The target is a DUF4367 domain-containing protein from the spider Araneus ventricosus, possibly just one domain of it.

Target sequence: MDISIEKLNANNYSTWKEDDKVVLREKGSWRIITEEEKVPNKLSGIEGEEVRTYQKLLKDYNLRKDRAYSVIYLSSEKEYRLLIAGIEDPVKAWKILEDVM

The binder is a nanobody, which starts as: EVQLVESGGGLVQPGGSLRLSCAASGSIINVLLVAWYRQAPGKGRELVAGITRHGYTVYADSVKGRFTISRDNAKNTLYLQMNSLRPEDTAVYYCAFFFLLSGSGPLYVYWGQGTLVTVSS

Folding the sequences together gives this model.
């Protein structure tokens, strides 16, 4: 089942925002956008399997953060991609769009 | 038509400071974002710092705490104060003004010609 949303343009920010939020939640990325989910902390003194667990959490976090940026970028019309081009941080990208739209 | 003119680039040693200016030579209405971008040789343009129309300031992580963007609306001028410069800050710096021709019209951007910043011993 495909999720299809209209790309961000001059006239649809309110609808686009809600649709993109749904996609970001489906990707497990929305709480990264809101900064409710923070980057995993490495606890001091950990070794062995605990280090591997931390590394897996960090890798997963970074993957979902990259996916969040990709969702925002690819769901935007070409002209609106210019507002966030050169930023690879989805939190900053989201805030720019929220403030300018 | 509006022209953007950057100035303030130059050669500076690591740890030094520069202040870039971007003067707009006309009136631009419906400005959404004013920003500084940079482009190092062989790389794409990246956002360095920006101010949105409602005052949100954004910085690339690589410059946060070292660079400060500011705007003087009376002089129609955008500034970038660059402190603690590093060799990796070497790039051509461009200012950009993003705007709508009308309240619901297409998005446009004016780019400056660029000013070179070289950070080297």
């Amino acid at each position: 089942m495909d999720i299809s949303i209209e790309k961000l343009n001059a006239n649809n920010y309110s609808t686009w925002k809600e649709d993109d939020k749904v996609v970001l939640r489906e990707k497990g990325s929305w709480r990264i956008i809101t900064e409710e989910e923070k980057v995993p902390n490495k606890l001091s003194g950990i070794e062995g399997e605990e280090v591997r667990t931390y590394q897996k959490l960090l890798k997963d976090y970074n993957l979902r953060k990259d996916r969040a940026y990709s969702v925002i970028y690819l769901s935007s019309e070409k002209e609106y991609r210019l507002l966030i081009a050169g930023i690879e941080d989805p939190v900053k990208a989201w805030k720019i769009l929220e403030d300018v739209m | 038509e509006v022209q953007l003119v950057e100035s303030g680039g130059g050669l500076v040693q690591p740890g030094g400071s520069l202040r870039l200016s971007c003067a707009a030579s006309g009136s631009i209405i419906n400005v959404l974002l004013v920003a500084w971008y940079r482009q190092a040789p062989g790389k794409g343009r990246e956002l360095v710092a920006g101010i949105t129309r409602h005052g949100y300031t954004v910085y690339a992580d690589s410059v946060k705490g070292r660079f400060t963007i500011s705007r003087d609306n009376a002089k129609n001028t955008l500034y970038l104060q660059m402190n603690s410069l590093r060799p990796e800050d070497t790039a051509v710096y461009y200012c950009a003004f993003f705007f709508l021709l009308s309240g619901s019209g297409p998005l446009y951007v004016y780019w400056g010609q660029g000013t070179l910043v070289t950070v080297s011993s």

The site spans two helical stretches of the target, Glu79 to Leu83 and Lys92 to Val100, and the loop between them. Numbering is sequential along each chain and follows no antibody scheme. Initially, the binder's CDR3 loop meets the first stretch and CDR2 the second, CDR1 touches both, and the framework reaches the connecting loop. All structures and binding effects described here are predictions, and none has been measured.

Each variant is made from the reference, the best design so far, and compared with it.

Problem: What does p.Thr52Lys + p.Gly55Lys do in CDR2?

Solution: The variant scores far below the reference, with no reliable binding pose. Binder Thr52 normally nestles against target Ile96, Asp99 and Val100 and hydrogen-bonds to Asp99, which binder Gly55 only grazes. Lysines might seem to suit that acidic residue, but two long chains probably cannot fit.

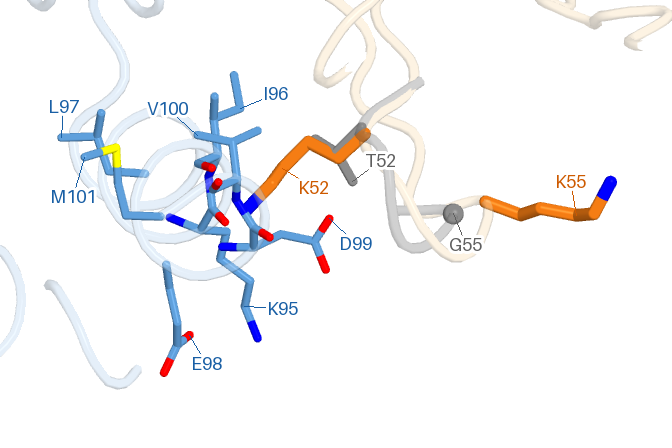
The p.Thr52Lys + p.Gly55Lys variant is overlaid on the earlier pose near target Ile96, Asp99 and Val100, with old side chains gray, new ones orange and target residues blue. In every panel, a dashed line is a polar contact in that particular model; the text counts only contacts that most of the models share.

Problem: How does p.Val58Phe + p.Leu107Pro fare?

Solution: It ranks higher and becomes the reference. Binder Phe58, in CDR2, keeps target Ile96 and exchanges Lys92 for Ile87, a good hydrophobic partner for a ring. Pro107, in CDR3, touches target Glu79, Tyr80 and Leu83, as leucine does. Nearby, the binder's Gly105 backbone gains a hydrogen bond to Tyr80 and its Pro106 meets Glu79, suggesting a better-shaped loop. Binder His54 also adds a bond to target Asp99. Either change could be responsible for the gain.

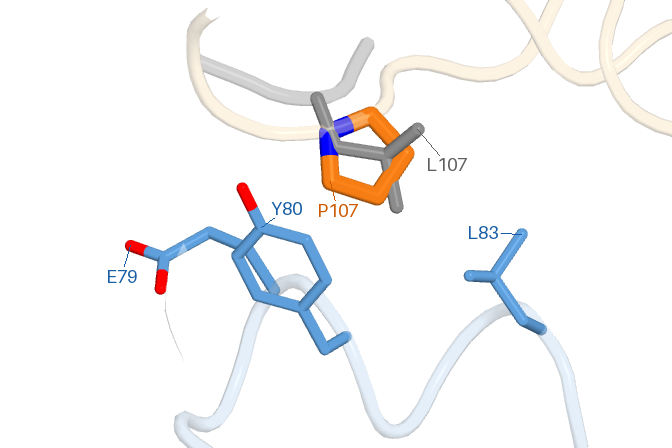
The p.Leu107Pro change appears beside target Glu79, Tyr80 and Leu83.

Problem: Where does p.Leu32Thr + p.Phe58Trp rank?

Solution: Much lower. Both positions keep their target partners, Val100 for Thr32 in CDR1, and Ile87 and Ile96 for Trp58. However, binder Thr52 loses Ile96, and binder Arg53 loses its packing and hydrogen bond with Val100. The larger ring may displace CDR2, or threonine may support it less well than leucine.

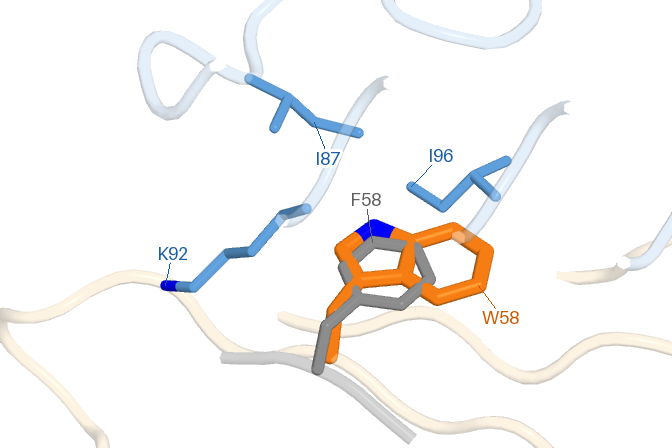
Target Ile87, Lys92 and Ile96 are drawn around p.Phe58Trp.

Problem: What follows from p.His54Gly + p.Pro106Lys?

Solution: The variant scores about level with the reference, which stays. Binder Lys106 retains contact with target Glu79 and adds a salt bridge. Gly54 keeps its backbone hydrogen bond to target Asp99 but gives up histidine's other contacts there. Gain and loss may cancel.

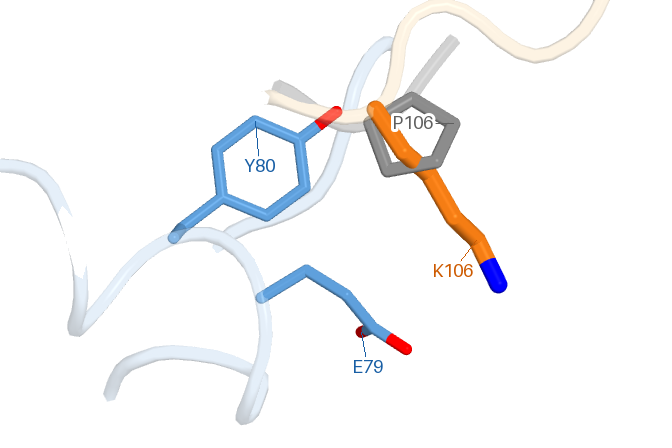
The p.Pro106Lys change is shown with target Glu79 and Tyr80.

Problem: How does p.Arg53Trp + p.Pro107Val compare?

Solution: It scores far below the reference. Binder Arg53 lies against target Val100 and hydrogen-bonds to its backbone, whereas tryptophan only brushes Asp99. Binder Val107 keeps target Tyr80 and Leu83 but loses Glu79. Both ends of the site thus lose contacts, which plausibly explains the drop.

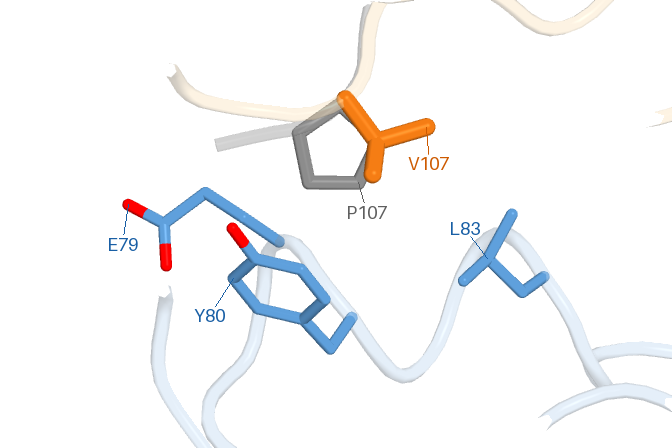
Target Glu79, Tyr80 and Leu83 accompany p.Pro107Val.

Problem: What happens with p.Phe98Leu + p.Pro106Ala in CDR3?

Solution: This pair ranks far lower. Binder Phe98 covers target Leu82 and Leu83, while leucine reaches only Leu83. Ala106 leaves target Glu79 and just skims Ala10. Binder residues 52 to 54 also lose contacts, so letting go of target Leu82 and Glu79 may unsettle the wider interface.

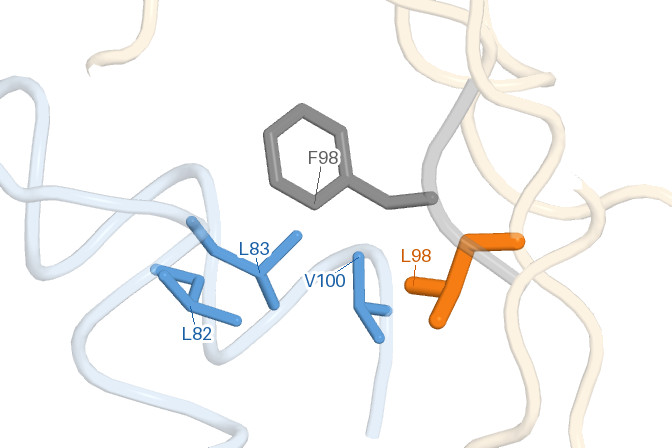
The p.Phe98Leu change is seen with target Leu82, Leu83 and Val100.

Problem: How does the design respond to p.Leu32Asn + p.Tyr56His?

Solution: It scores far below the reference. Binder Asn32 hydrogen-bonds to the backbone of target Val100, and His56 to target Asp99, but these bonds replace leucine's contact with Val100 and tyrosine's with Lys95 and Ile96. The pose shifts, moving binder Leu33 from target Leu83 to Val100. New polar bonds apparently do not repay the lost packing.

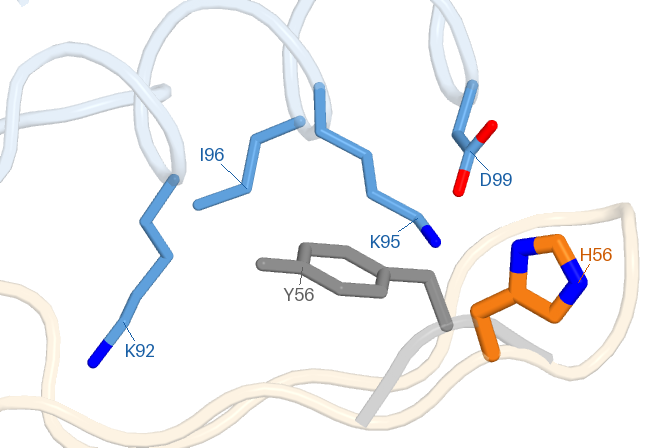
Target Lys92, Lys95, Ile96 and Asp99 are drawn with p.Tyr56His.

Problem: What is the effect of p.Phe58Met + p.Pro107Gln?

Solution: The variant ranks much lower and cannot be placed confidently on the target. In the reference, Phe58 rests on target Ile87 and Ile96, and Pro107 on target Glu79, Tyr80 and Leu83. Replacing both rings with flexible chains probably removes shape that these surfaces favor.

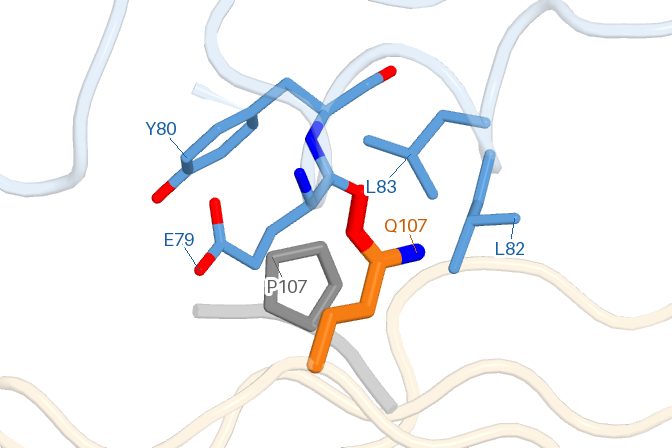
The p.Pro107Gln change appears with target Glu79, Tyr80, Leu82 and Leu83.

Problem: Where does p.Pro106Gly + p.Pro107Leu score?

Solution: Far below the reference. Binder Leu107 keeps proline's partners, but Gly106 loses target Glu79, and several CDR2 contacts disappear. Binder Lys64 also approaches the like charge of target Lys92. Without its prolines, CDR3 may be too flexible to steady the interface.

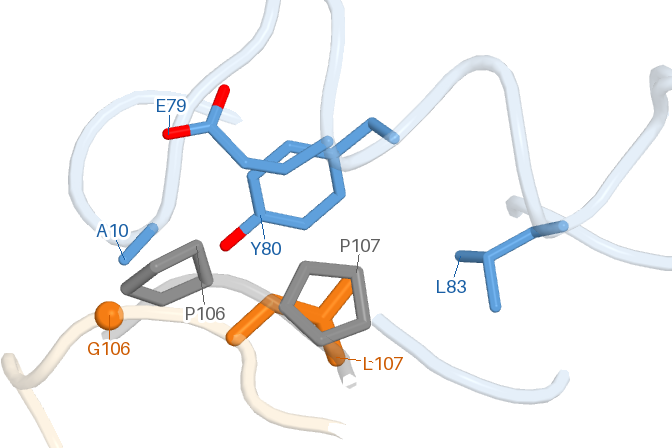
Target Ala10, Glu79, Tyr80 and Leu83 are shown with p.Pro106Gly + p.Pro107Leu.

Problem: What comes of p.Phe58Tyr + p.Phe98Ile?

Solution: It scores above the reference, and both changes carry forward. Binder Tyr58 preserves the aromatic contact with target Ile87 and Ile96, while binder Ile98 keeps target Leu82 and releases Leu83. Binder Leu32 now reaches Leu83. In the framework, Tyr37 hydrogen-bonds to the backbone of target Ala85, and Leu47 settles against target Gly86. A closer fit to the connecting loop may explain the gain, though neither change is tested alone.

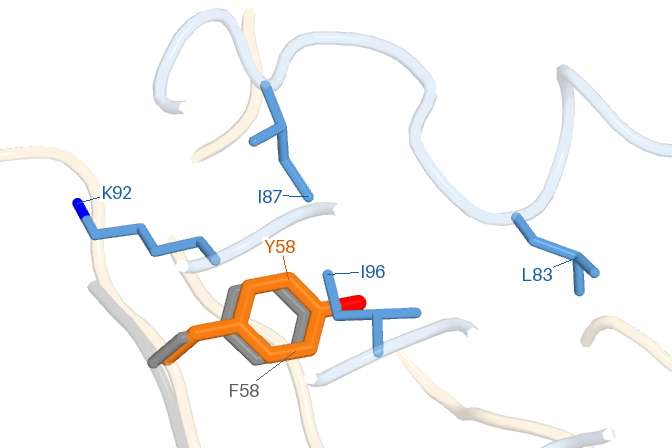
The p.Phe58Tyr change is drawn among target Leu83, Ile87, Lys92 and Ile96.

Problem: How does p.Thr52Ile + p.Ser104Leu fare?

Solution: It ranks far lower, and no dependable pose emerges. Isoleucine is branched like binder Thr52, but it is larger and has no hydroxyl to offer target Asp99. Binder Ser104 only grazes target Ala10. Together with the lysine variant, this suggests that position 52 needs a small polar residue, although each case includes a second change.

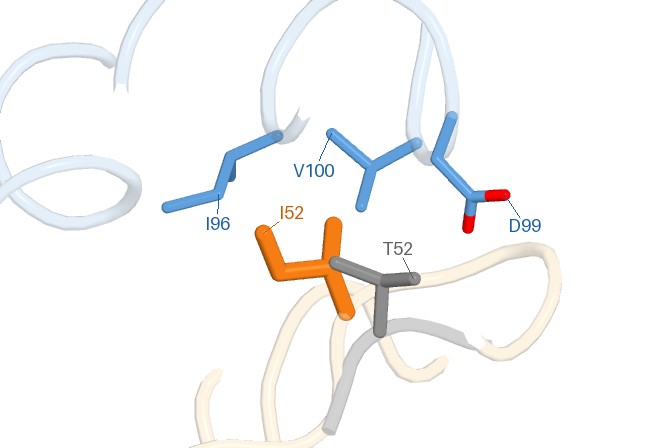
The p.Thr52Ile change is overlaid on the earlier pose beside target Ile96, Asp99 and Val100.

Problem: What does p.Pro107Gly + p.Tyr108Arg do?

Solution: The design scores far below the reference. Binder Pro107 rests on target Glu79 and Tyr80, whereas glycine hardly reaches Glu79. Arg108 makes no lasting contact, losing tyrosine's faint touch on target Leu82. The hydrogen bonds from binder Gly105 and Tyr37 also vanish, consistent with a loosened loop.

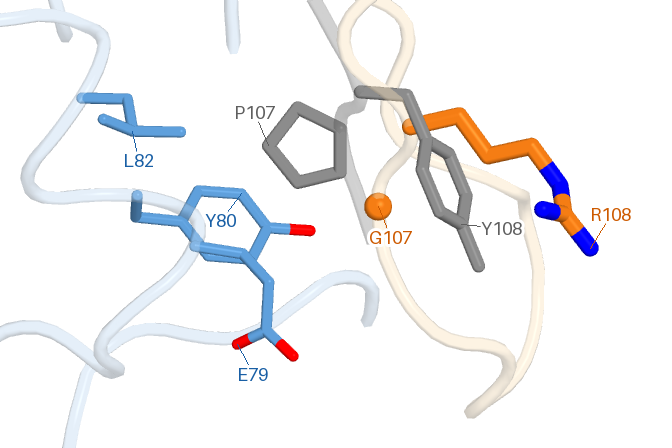
Target Glu79, Tyr80 and Leu82 appear with p.Pro107Gly + p.Tyr108Arg.

Problem: Where does p.Leu32Lys + p.Tyr59Arg rank?

Solution: Lower than the reference. Binder Lys32 keeps target Val100 but loses Leu83, and Arg59 lacks the backbone hydrogen bond that Tyr59 makes to target Lys92. A charge probably suits the hydrophobic patch poorly, and arginine may be unwelcome near the target's lysine.

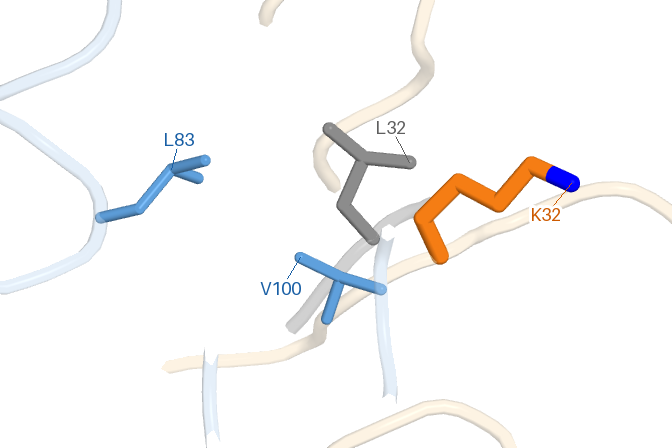
The p.Leu32Lys change is shown beside target Leu83 and Val100.

Problem: What happens with p.Leu32Met + p.Pro107Tyr?

Solution: The variant scores far below the reference, and its pose is too uncertain for contacts to explain why. Methionine keeps the hydrophobic character of binder Leu32, which faces target Leu83 and Val100. Replacing compact Pro107 with tyrosine beside target Glu79 and Tyr80 seems more disruptive, but that is an inference.

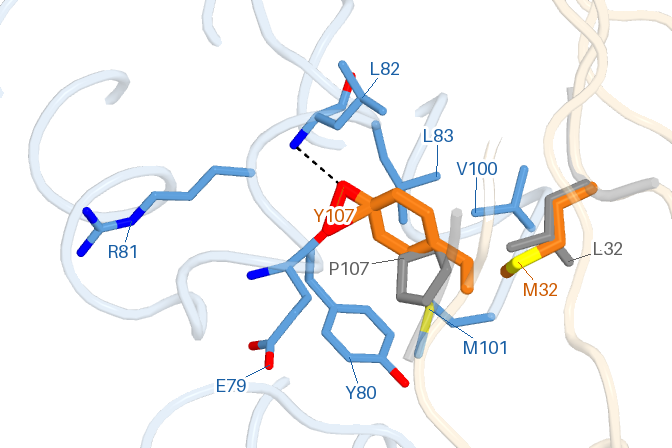
Target Glu79 to Leu83, Val100 and Met101 are drawn with p.Leu32Met + p.Pro107Tyr.

Problem: How does p.His54Glu + p.Tyr59Glu compare?

Solution: It ranks much lower. Binder Glu54 still touches target Asp99 but loses histidine's hydrogen bonds, and the two negative charges may repel. Glu59 preserves the backbone bond to target Lys92. Elsewhere, binder Leu32 and Leu33 both let go of target Leu83.

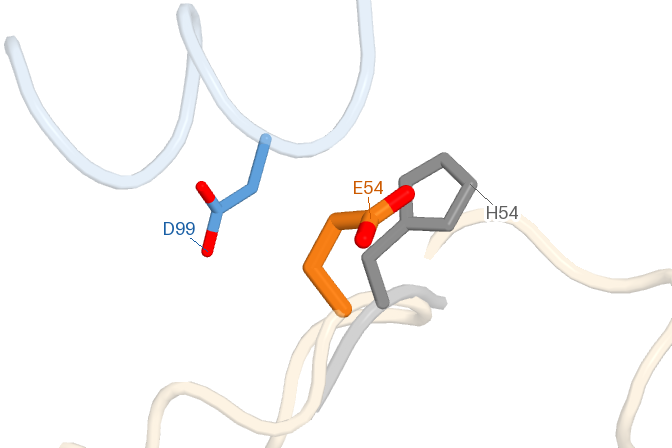
The p.His54Glu change appears next to target Asp99.

Problem: What follows from p.Tyr59Trp + p.Pro107Ile?

Solution: This pair scores below the reference. Binder Trp59 keeps the backbone bond to target Lys92, while Ile107 holds target Tyr80 and trades Glu79 for Leu83. Binder Gly105 loses its bond to Tyr80, and the framework loses contacts with target Ala85 and Gly86. Hydrophobic contact alone seems not to replace proline's likely effect on loop shape.

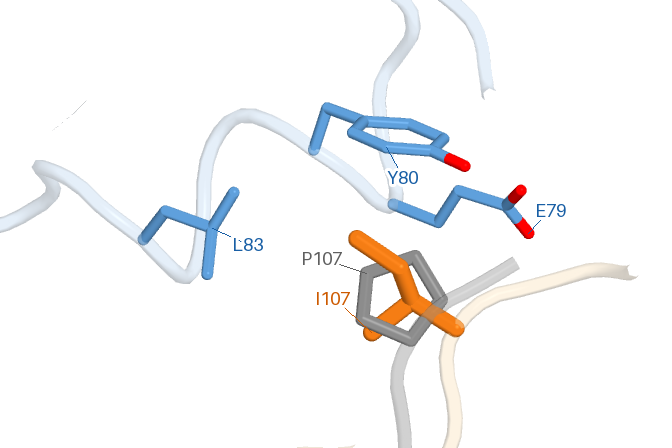
Target Glu79, Tyr80 and Leu83 are shown around p.Pro107Ile.

Problem: What is the effect of p.Leu33Phe + p.His54Lys?

Solution: The variant ranks far lower, without a trustworthy pose. Binder Leu33 normally meets target Leu83, and His54 bonds to target Asp99. Lysine complements that charge, but its length or phenylalanine's bulk may crowd the interface. The two effects cannot be separated.

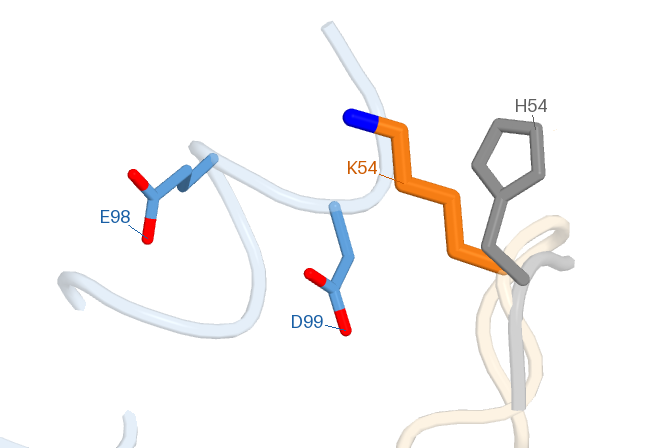
The p.His54Lys change is drawn with target Glu98 and Asp99.

Problem: How does the design respond to p.Arg53Asn + p.Tyr56Val?

Solution: It ranks lower. Binder Asn53 only skims target Asp99 and Val100, losing arginine's hydrogen bond. Val56 touches target Asp99 in place of Lys95 and Ile96. Binder Tyr59 and Asp61 also lose their links to target Lys92. The shorter side chains probably cannot span this helix as well.

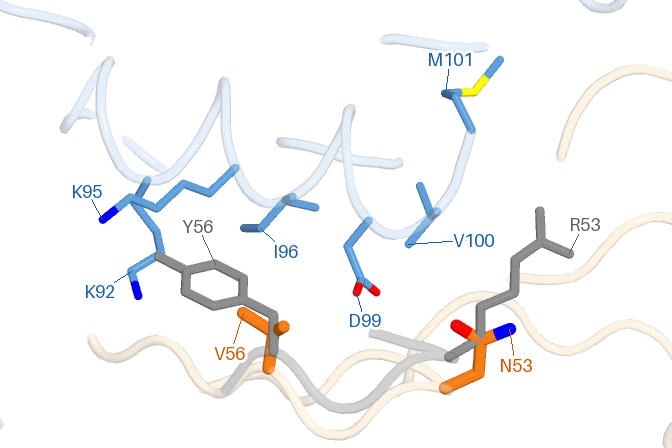
Target Lys92, Lys95, Ile96, Asp99 and Val100 appear with p.Arg53Asn + p.Tyr56Val.

The best design overall is p.Val58Tyr + p.Phe98Ile + p.Leu107Pro. It ranks far higher than the start, and its interface is predicted with moderate confidence.

Final sequence: EVQLVESGGGLVQPGGSLRLSCAASGSIINVLLVAWYRQAPGKGRELVAGITRHGYTYYADSVKGRFTISRDNAKNTLYLQMNSLRPEDTAVYYCAFIFLLSGSGPPYVYWGQGTLVTVSS

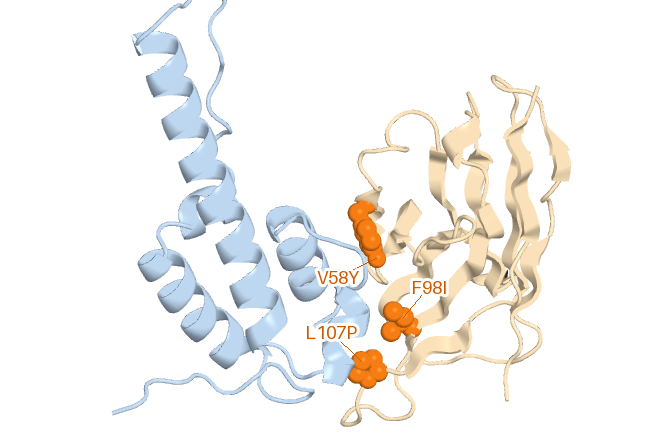
The final complex shows the target in pale blue and the binder in pale orange, with side chains that differ from the start as orange spheres.

The predictions favor a binder that covers the hydrophobic center of the site with closely fitting side chains: a single aromatic ring at 58 against target Ile87 and Ile96, leucines at 32 and 33 around target Leu83, and a hydrophobic residue at 98 that reaches target Leu82. In CDR2, they favor small, polar Thr52 bonding to target Asp99, long Arg53 reaching target Val100, and Tyr56 lying on target Lys95 and Ile96. In CDR3, they favor proline at 107 beside target Tyr80, with proline or perhaps lysine at 106 touching target Glu79.

Because all changes come in pairs, each preference for a single position remains an inference. With that caution, the predictions favor avoiding larger residues at binder position 52, polar or charged ones at 32, long charged ones at 54, tryptophan at 58 and every tested replacement of Pro107.